Fitting a nanobody to a TonB C-terminal domain

A protein surface that mixes nonpolar and charged side chains poses a chemical problem. A binder gains by shielding the nonpolar groups from water, but pays for any charge it buries without a partner. The strands and loops of the site studied here, on a TonB C-terminal domain-containing protein from Lysobacter, presented such a mixture. All structures and outcomes below came from calculation, and no affinity was measured.

Target sequence: MRRACWVALLAVGMCTNAGAQEAAVGHDHGALTARYVAAVQQAILARWTRPASVVEGQRCRLEVRQLPGGAILSAQASADCEFDAAGRRSIETAVLKAQPLPYAGYEPVFSRYLILNFTARDPAP

Starting nanobody sequence: EVQLVESGGGLVQAGESLRLSCAASGSISSDWIWGWYRQPPGKQREGVAAIWPDGDTDYAESVKGRFAISKANAKNTVYLQMNSLRPEDTAVYYCKVERGKSSYWGQGTQVTVSS

Predicted complex (target, then binder):
């Protein structure tokens, strides 16, 4: 089982397929927010079929609007997304396929607007 | 317990409009979130629109500019105005209200758009 994002401190707020970061298991909303973002990103990555045109190191910011419970209203790559058109479409589609996004247990930190940052990583080791 | 009753569905031709209503039993305070969802034939339920306690609205990209959600707090009712209907809008439409961990679904109303 490859879990790039674990129950560990997530100080930078970025979760990648190849990276491992510890998020703090905290009793405040900061730690819960980090776990929420990581869970959402991981749910999306599990549905992403990455095209060959998306190369290692490219970054893409997604803007996601959702309803409580994780149903998606919209998912759009931001203008500064480095993926090409096929790459942008593929990760936007992954958001739709991942619904409902994680929600149970995250209600205090739920956000109707999510800004999600992704970095393409080649599978390694 | 809250009951939601949708109405206003039906069969229309492409390009026509419908207005859905969702009335709640009892009092729903202004801090609840109202949403419309739809389930197209053979597909999973998807979000359509929401109106938040601050009055702000959000829409699915596929309906933005054609649909409008509104609420009448005094009537415990939310509406979905659906303009320029397309055959792909054919679905059972559901309303939902939620606050925190509490939520209630309506039973749904059928909308069928023929070409």
């Amino acid at each position: 089982m490859r879990r790039a994002c674990w129950v560990a401190l997530l100080a930078v707020g970025m979760c990648t397929n190849a990276g491992a970061q510890e998020a703090a298991v905290g009793h405040d909303h900061g730690a819960l927010t980090a776990r929420y973002v990581a869970a959402v990103q991981q749910a999306i990555l599990a549905r992403w079929t990455r095209p060959a045109s998306v190369v290692e190191g490219q970054r893409c910011r997604l803007e996601v609007r959702q309803l409580p419970g994780g149903a998606i209203l919209s998912a759009q790559a931001s203008a500064d997304c480095e993926f090409d058109a096929a790459g942008r479409r593929s990760i936007e589609t992954a958001v739709l396929k991942a619904q409902p996004l994680p929600y149970a247990g995250y209600e205090p930190v739920f956000s109707r607007y999510l800004i999600l940052n992704f970095t393409a990583r080649d599978p390694a080791p | 317990e809250v009951q939601l009753v949708e109405s206003g569905g039906g069969l229309v031709q492409a390009g026509e409009s419908l207005r859905l209503s969702c009335a709640a039993s009892g009092s729903i305070s202004s801090d609840w979130i109202w949403g419309w969802y739809r389930q197209p034939p053979g597909k999973q339920r998807e979000g359509v629109a929401a109106i938040w306690p601050d009055g702000d609205t959000d829409y699915a990209e596929s309906v933005k500019g054609r649909f409008a959600i509104s609420k009448a707090n005094a009537k415990n009712t939310v509406y979905l105005q659906m303009n320029s209907l397309r055959p792909e809008d054919t679905a059972v439409y559901y309303c939902k209200v939620e606050r925190g961990k509490s939520s209630y679904w309506g039973q749904g109303t059928q909308v069928t758009v023929s070409s």

Residues are numbered sequentially along each chain, without an antibody numbering scheme. Each trial mutated the best design so far, called the reference, and was compared with it. The first reference was the starting nanobody, which had no reliably predicted position on the target.

Trial 1 put glutamate in place of Ala50 and serine in place of Asp56, both in the nanobody's CDR2 loop, and predicted binding was weaker. The pair moved a negative charge along the loop. Neither design docked convincingly, so no contact could explain the decline.

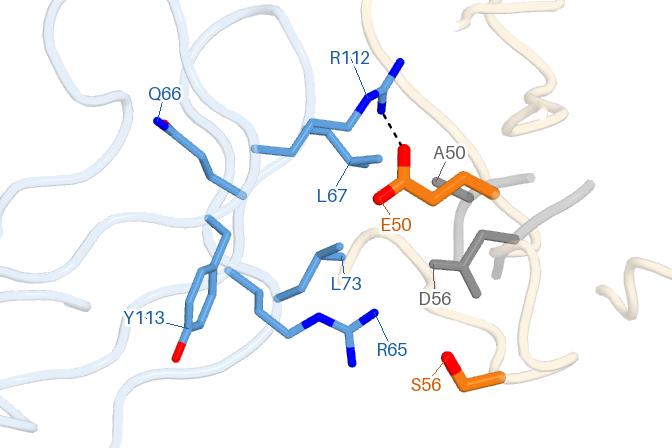
Glutamate in place of Ala50 and serine in place of Asp56, with old side chains in gray, new ones in orange and target residues, including Arg65, Leu67 and Arg112, in blue. Throughout, dashed lines are the polar contacts of just the one model drawn; the text goes by what most predictions agree on, which may be fewer bonds.

In trial 2, arginine in place of Lys101 in CDR3 ranked lower. The mutation kept the positive charge but spread it over a broader group. The binding position remained uncertain, leaving the result unexplained, and the reference stood.

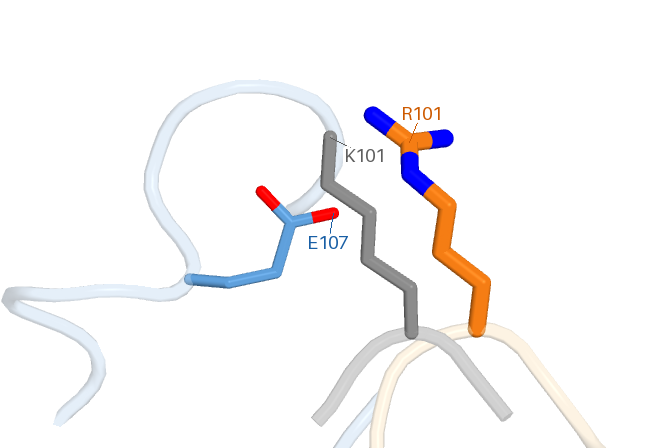
Arginine in place of Lys101, with target Glu107.

Trial 3 introduced tryptophan in place of Glu98 in CDR3, and computed binding went up sharply. A well-defined complex appeared, with the new indole ring lying against target Leu67 and Pro68. These nonpolar loop residues probably suited a broad aromatic face much better than a carboxylate, which is costly to remove from water. This design became the reference.

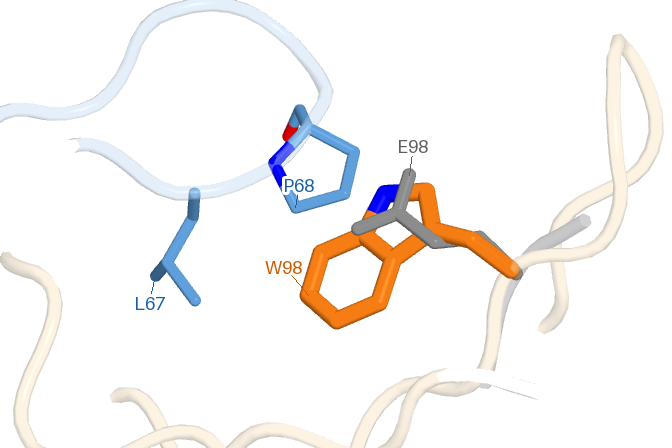
Tryptophan in place of Glu98, with target Leu67 and Pro68 and the old binder laid onto the new pose.

Trial 4 combined phenylalanine in place of Trp52 with glycine in place of Asp58, both in CDR2, and was predicted to be very damaging. In the reference, Trp52 rested on target Pro68 and Arg112, while Asp58 formed salt bridges with target Arg65 and Arg112. The variant had a smaller ring, lacked the carboxylate and no longer docked reliably. The loss could not be assigned to either mutation alone.

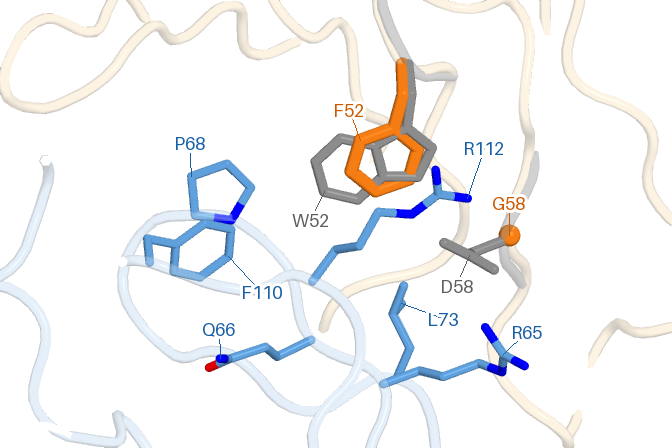
Phenylalanine in place of Trp52 and glycine in place of Asp58, overlaid on the earlier pose with target Arg65, Pro68 and Arg112.

With phenylalanine in place of Trp98 in trial 5, predicted binding was much weaker. Tryptophan had covered target Leu67 and Pro68, whereas phenylalanine left the complex ill-defined. Aromatic character alone was apparently insufficient, and the indole's larger surface or its hydrogen-bonding NH may have mattered.

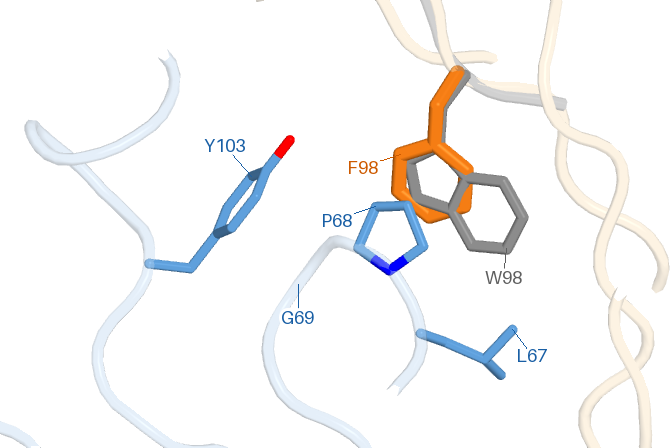
Phenylalanine in place of Trp98, with target Leu67, Pro68, Gly69 and Tyr103.

Glutamine in place of Trp52, in trial 6, ranked far lower. The ring that had lain against target Pro68 and Arg112 was gone, and so was any dependable docking. A flexible polar amide was probably a poor substitute for a flat surface that could pack against both proline and arginine.

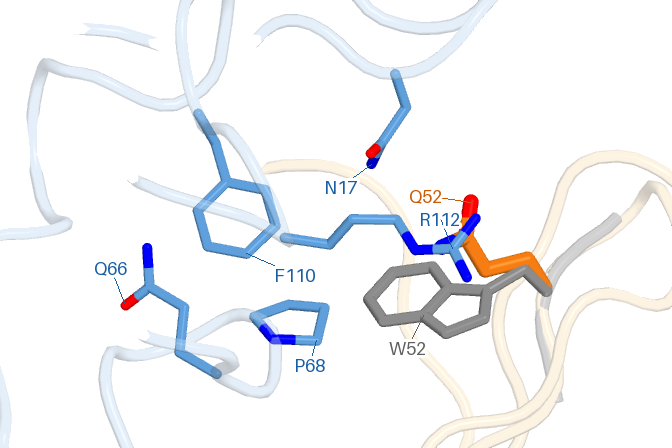
Glutamine in place of Trp52, overlaid on the earlier pose with target Pro68, Phe110 and Arg112.

Trial 7 tested valine in place of Ile33 in CDR1, which outperformed the reference in silico. Isoleucine had only grazed target Pro68, but valine packed against it. Both are nonpolar and branched at the beta carbon, so the loss of one methylene group may simply have let the surfaces settle together. The new reference carried Val33 and Trp98.

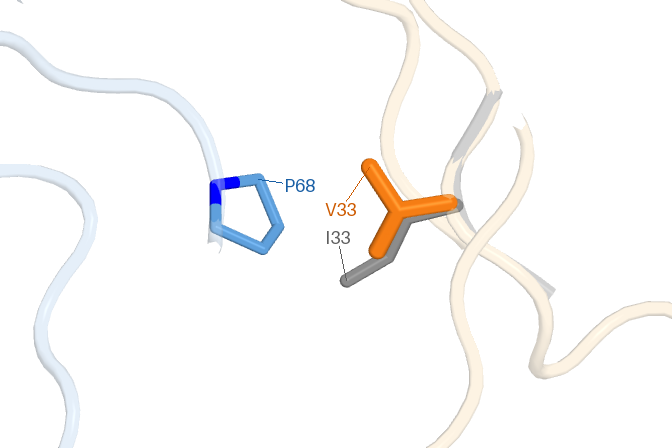
Valine in place of Ile33, with target Pro68.

In trial 8, asparagine in place of Asp58 sent computed binding down steeply. The reference's aspartate formed a salt bridge with target Arg65, while the variant had no trustworthy placement. Asparagine has nearly the same shape as aspartate but is neutral, which suggested that the charge itself was important.

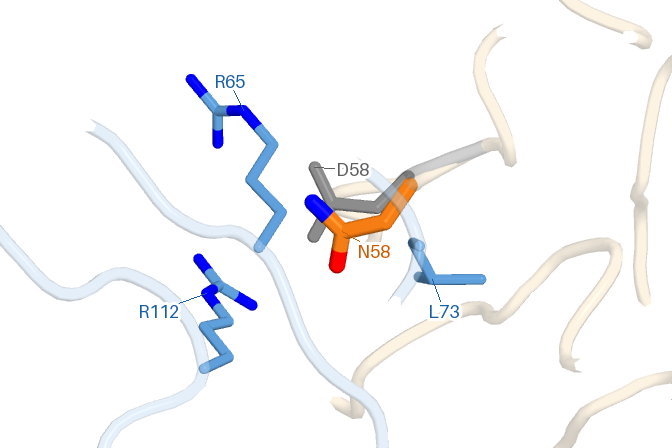
Asparagine in place of Asp58, overlaid on the earlier pose with target Arg65, Leu73 and Arg112.

Trial 9 used valine in place of Asp58, and predicted binding was far weaker. Valine could offer target Arg65 neither a charge nor a side-chain hydrogen bond, and the complex again became uncertain. With both a polar and a nonpolar neutral replacement faring badly, the lost salt bridge was the likeliest common cause.

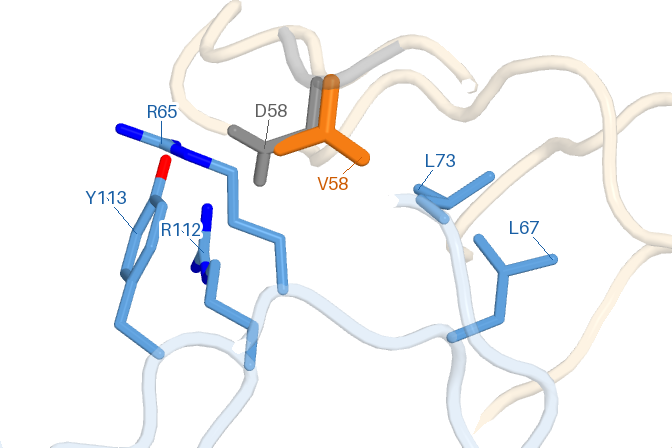
Valine in place of Asp58, with target Arg65, Leu73 and Arg112.

Trial 10 paired glycine in place of Ala50 with valine in place of Tyr59, both in CDR2, and predicted binding was stronger. Ala50 had brushed target Leu67 and Leu73, and glycine kept only a slight contact with Leu67. Tyr59 had lightly touched target Leu73 and Ser74, whereas Val59 made a hydrogen bond from its backbone to target Arg65.

Neighboring nanobody residues changed partners too. Asp58 now packed against target Arg65 and Leu73, Trp52 gained target Leu67 while leaving Pro68 and Phe110, and Asp54 lost a salt bridge with target Arg112. The smaller side chains may have allowed the loop to reseat itself, although their separate contributions were unknown. Both mutations joined Val33 and Trp98 in the reference.

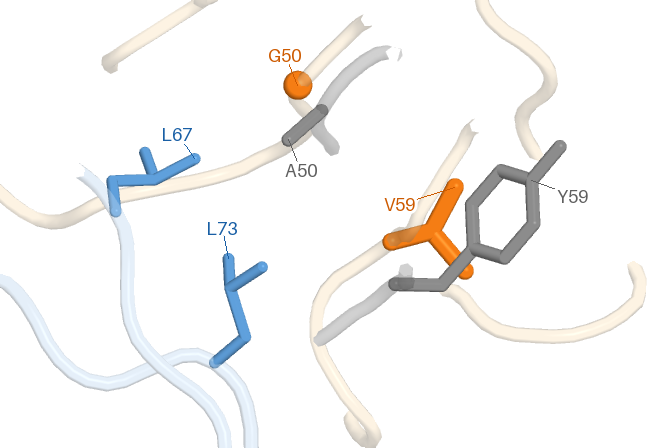
Glycine in place of Ala50 and valine in place of Tyr59, with target Leu67 and Leu73.

Aspartate in place of Gly50, in trial 11, underperformed badly in silico. Glycine had sat at the edge of contact with target Leu67, and with aspartate there was no convincing complex. The mutation probably forced bulk and an unpaired charge into a confined, nonpolar spot.

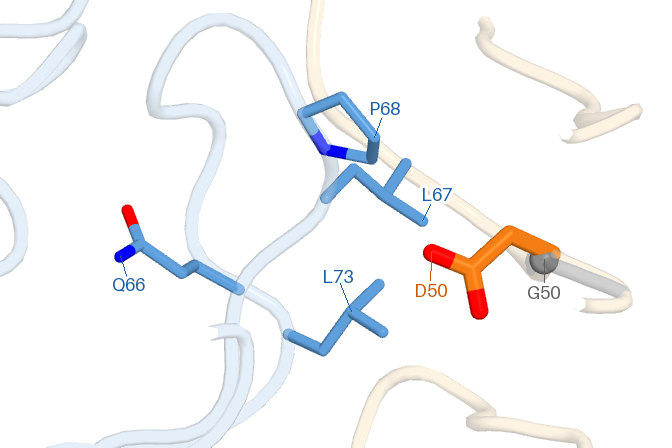
Aspartate in place of Gly50, overlaid on the earlier pose with target Leu67, Pro68 and Leu73.

Trial 12 put leucine in place of Val33 and isoleucine in place of Val59, and ranked much lower. Leu33 still packed on target Pro68, but Ile59 lost the backbone hydrogen bond to target Arg65 and only skimmed Arg65 and Leu73. Elsewhere, nanobody Trp52 shifted from target Leu67 to Pro68, and Trp98 lost target Gly69. Nanobody Asp58 gained a salt bridge with target Arg112 but stopped packing on Arg65. Slight added bulk at either position, or both, may have disturbed a close fit.

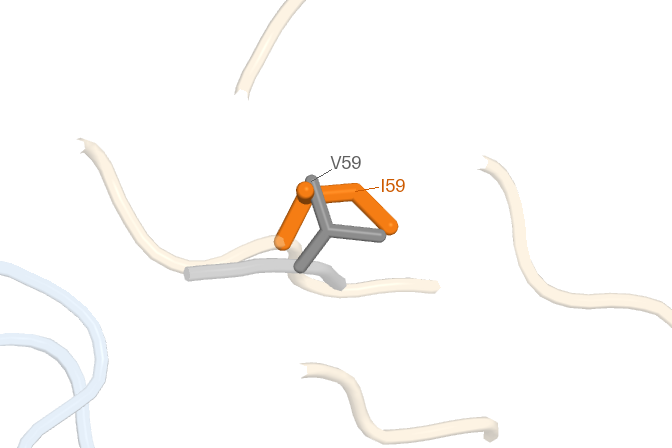
Leucine and isoleucine in place of Val33 and Val59 were the mutations, and this view shows Ile59, with no target residue near enough to be drawn.

In trial 13, leucine in place of Ser102 in CDR3 left computed binding essentially unchanged. Neither side chain held a lasting contact with the target, so the added nonpolar surface presumably had nothing to cover. The reference kept its serine.

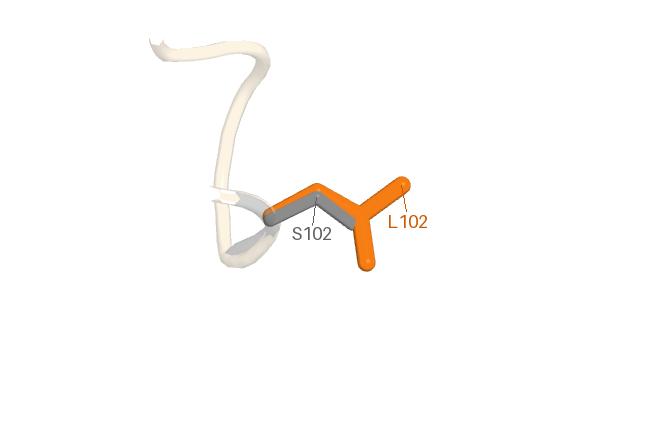
Leucine in place of Ser102, with no target residue near enough to be drawn.

Trial 14 combined phenylalanine in place of Trp52 with tyrosine in place of Asp56, and the pair was predicted to be tolerated, ranking about level with the reference. Phe52 kept the contact with target Arg112 and exchanged Leu67 for Pro68. Tyr56 packed against Arg112 where aspartate had formed a salt bridge, and nanobody Asp54 took up a salt bridge with that arginine. These replacement contacts may have balanced the losses. Neither mutation was carried forward.

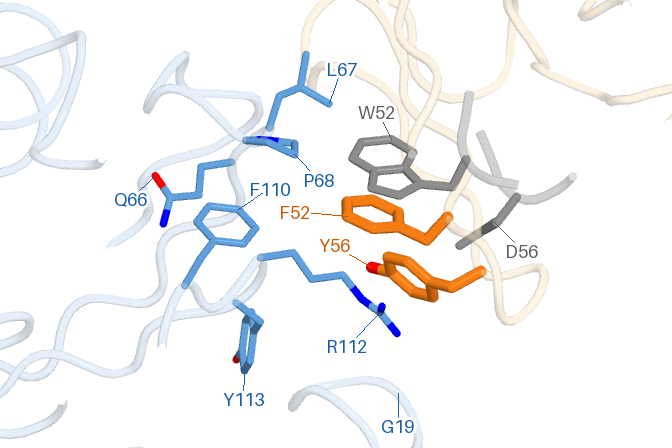
Phenylalanine in place of Trp52 and tyrosine in place of Asp56, with target Leu67, Pro68 and Arg112.

With tyrosine in place of Trp52 in trial 15, computed binding went down markedly. Tyrosine still lay against target Arg112 but lost Leu67, and unlike the phenylalanine of trial 14 it did not pick up Pro68. Its hydroxyl may have been ill-suited to this nonpolar patch, although the comparison was imperfect because phenylalanine had been accompanied by Tyr56.

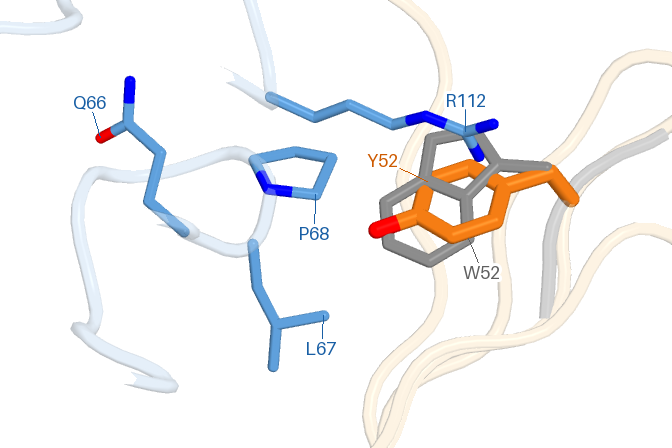
Tyrosine in place of Trp52, with target Leu67, Pro68 and Arg112.

Trial 16 joined tyrosine in place of Trp52 to phenylalanine in place of Trp98, and predicted binding was much weaker. Tyr52 again kept target Arg112 and lost Leu67. Phe98 preserved the packing on target Pro68, Gly69 and Tyr103, but could not make the hydrogen bond that Trp98 donated to the backbone of Pro68. Since Tyr52 alone had already caused a large decline, the cost of losing that bond could not be separated out.

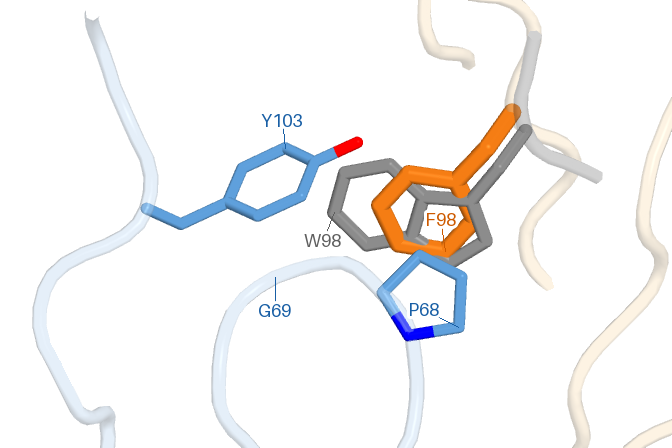
Phenylalanine in place of Trp98, with target Pro68, Gly69 and Tyr103.

The best design overall was that of trial 10, carrying Val33, Gly50, Val59 and Trp98. It ranked far higher than the starting nanobody and had a confidently predicted interface.

Final nanobody sequence: EVQLVESGGGLVQAGESLRLSCAASGSISSDWVWGWYRQPPGKQREGVAGIWPDGDTDVAESVKGRFAISKANAKNTVYLQMNSLRPEDTAVYYCKVWRGKSSYWGQGTQVTVSS

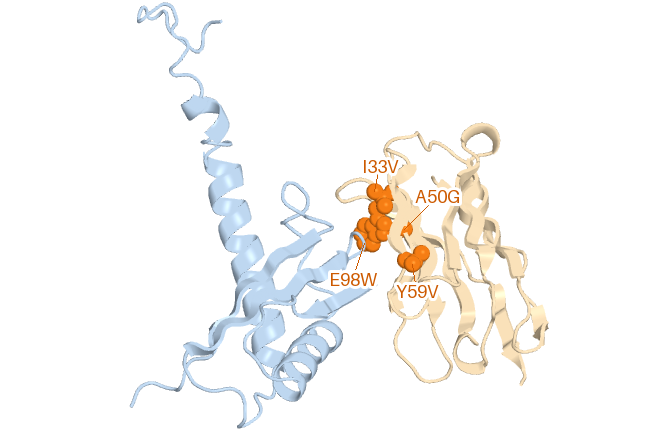
The whole final complex, with the target in pale blue, the nanobody in pale orange and side chains that differ from the start as orange spheres.

Against this target, the predictions favored nonpolar cover for the loop around Leu67 and Pro68, with charged partners for the nearby arginines. Tryptophan was preferred at nanobody position 98, where it packed on target Pro68, Gly69 and Tyr103 and hydrogen-bonded to the loop's backbone. Position 52 was suited by tryptophan, spanning target Leu67 and Arg112, with phenylalanine tolerated alongside Tyr56. Position 58 called for aspartate to meet target Arg65. Compact residues completed the fit: valine at 33 against target Pro68, and glycine at 50 together with valine at 59.

Several nanobody residues supported the modelled interface without being tested. In the framework, Tyr37 packed on target Leu67 and Ala71, Ala60 packed on Leu73, and Glu61 made a salt bridge with Arg65 and hydrogen bonds to Gln76 and the backbone of Leu73. In CDR3, the backbone of Gly100 hydrogen-bonded to target Tyr103. Lys101, mutated only before a defined complex emerged, lay against target Glu107.

The predictions argued against a neutral residue at nanobody position 58, an acidic one at 50, glutamine or tyrosine at 52, glutamate or phenylalanine at 98, and enlarging positions 33 and 59 together. Extra nonpolar bulk at position 102, out of steady contact with the target, brought no predicted benefit.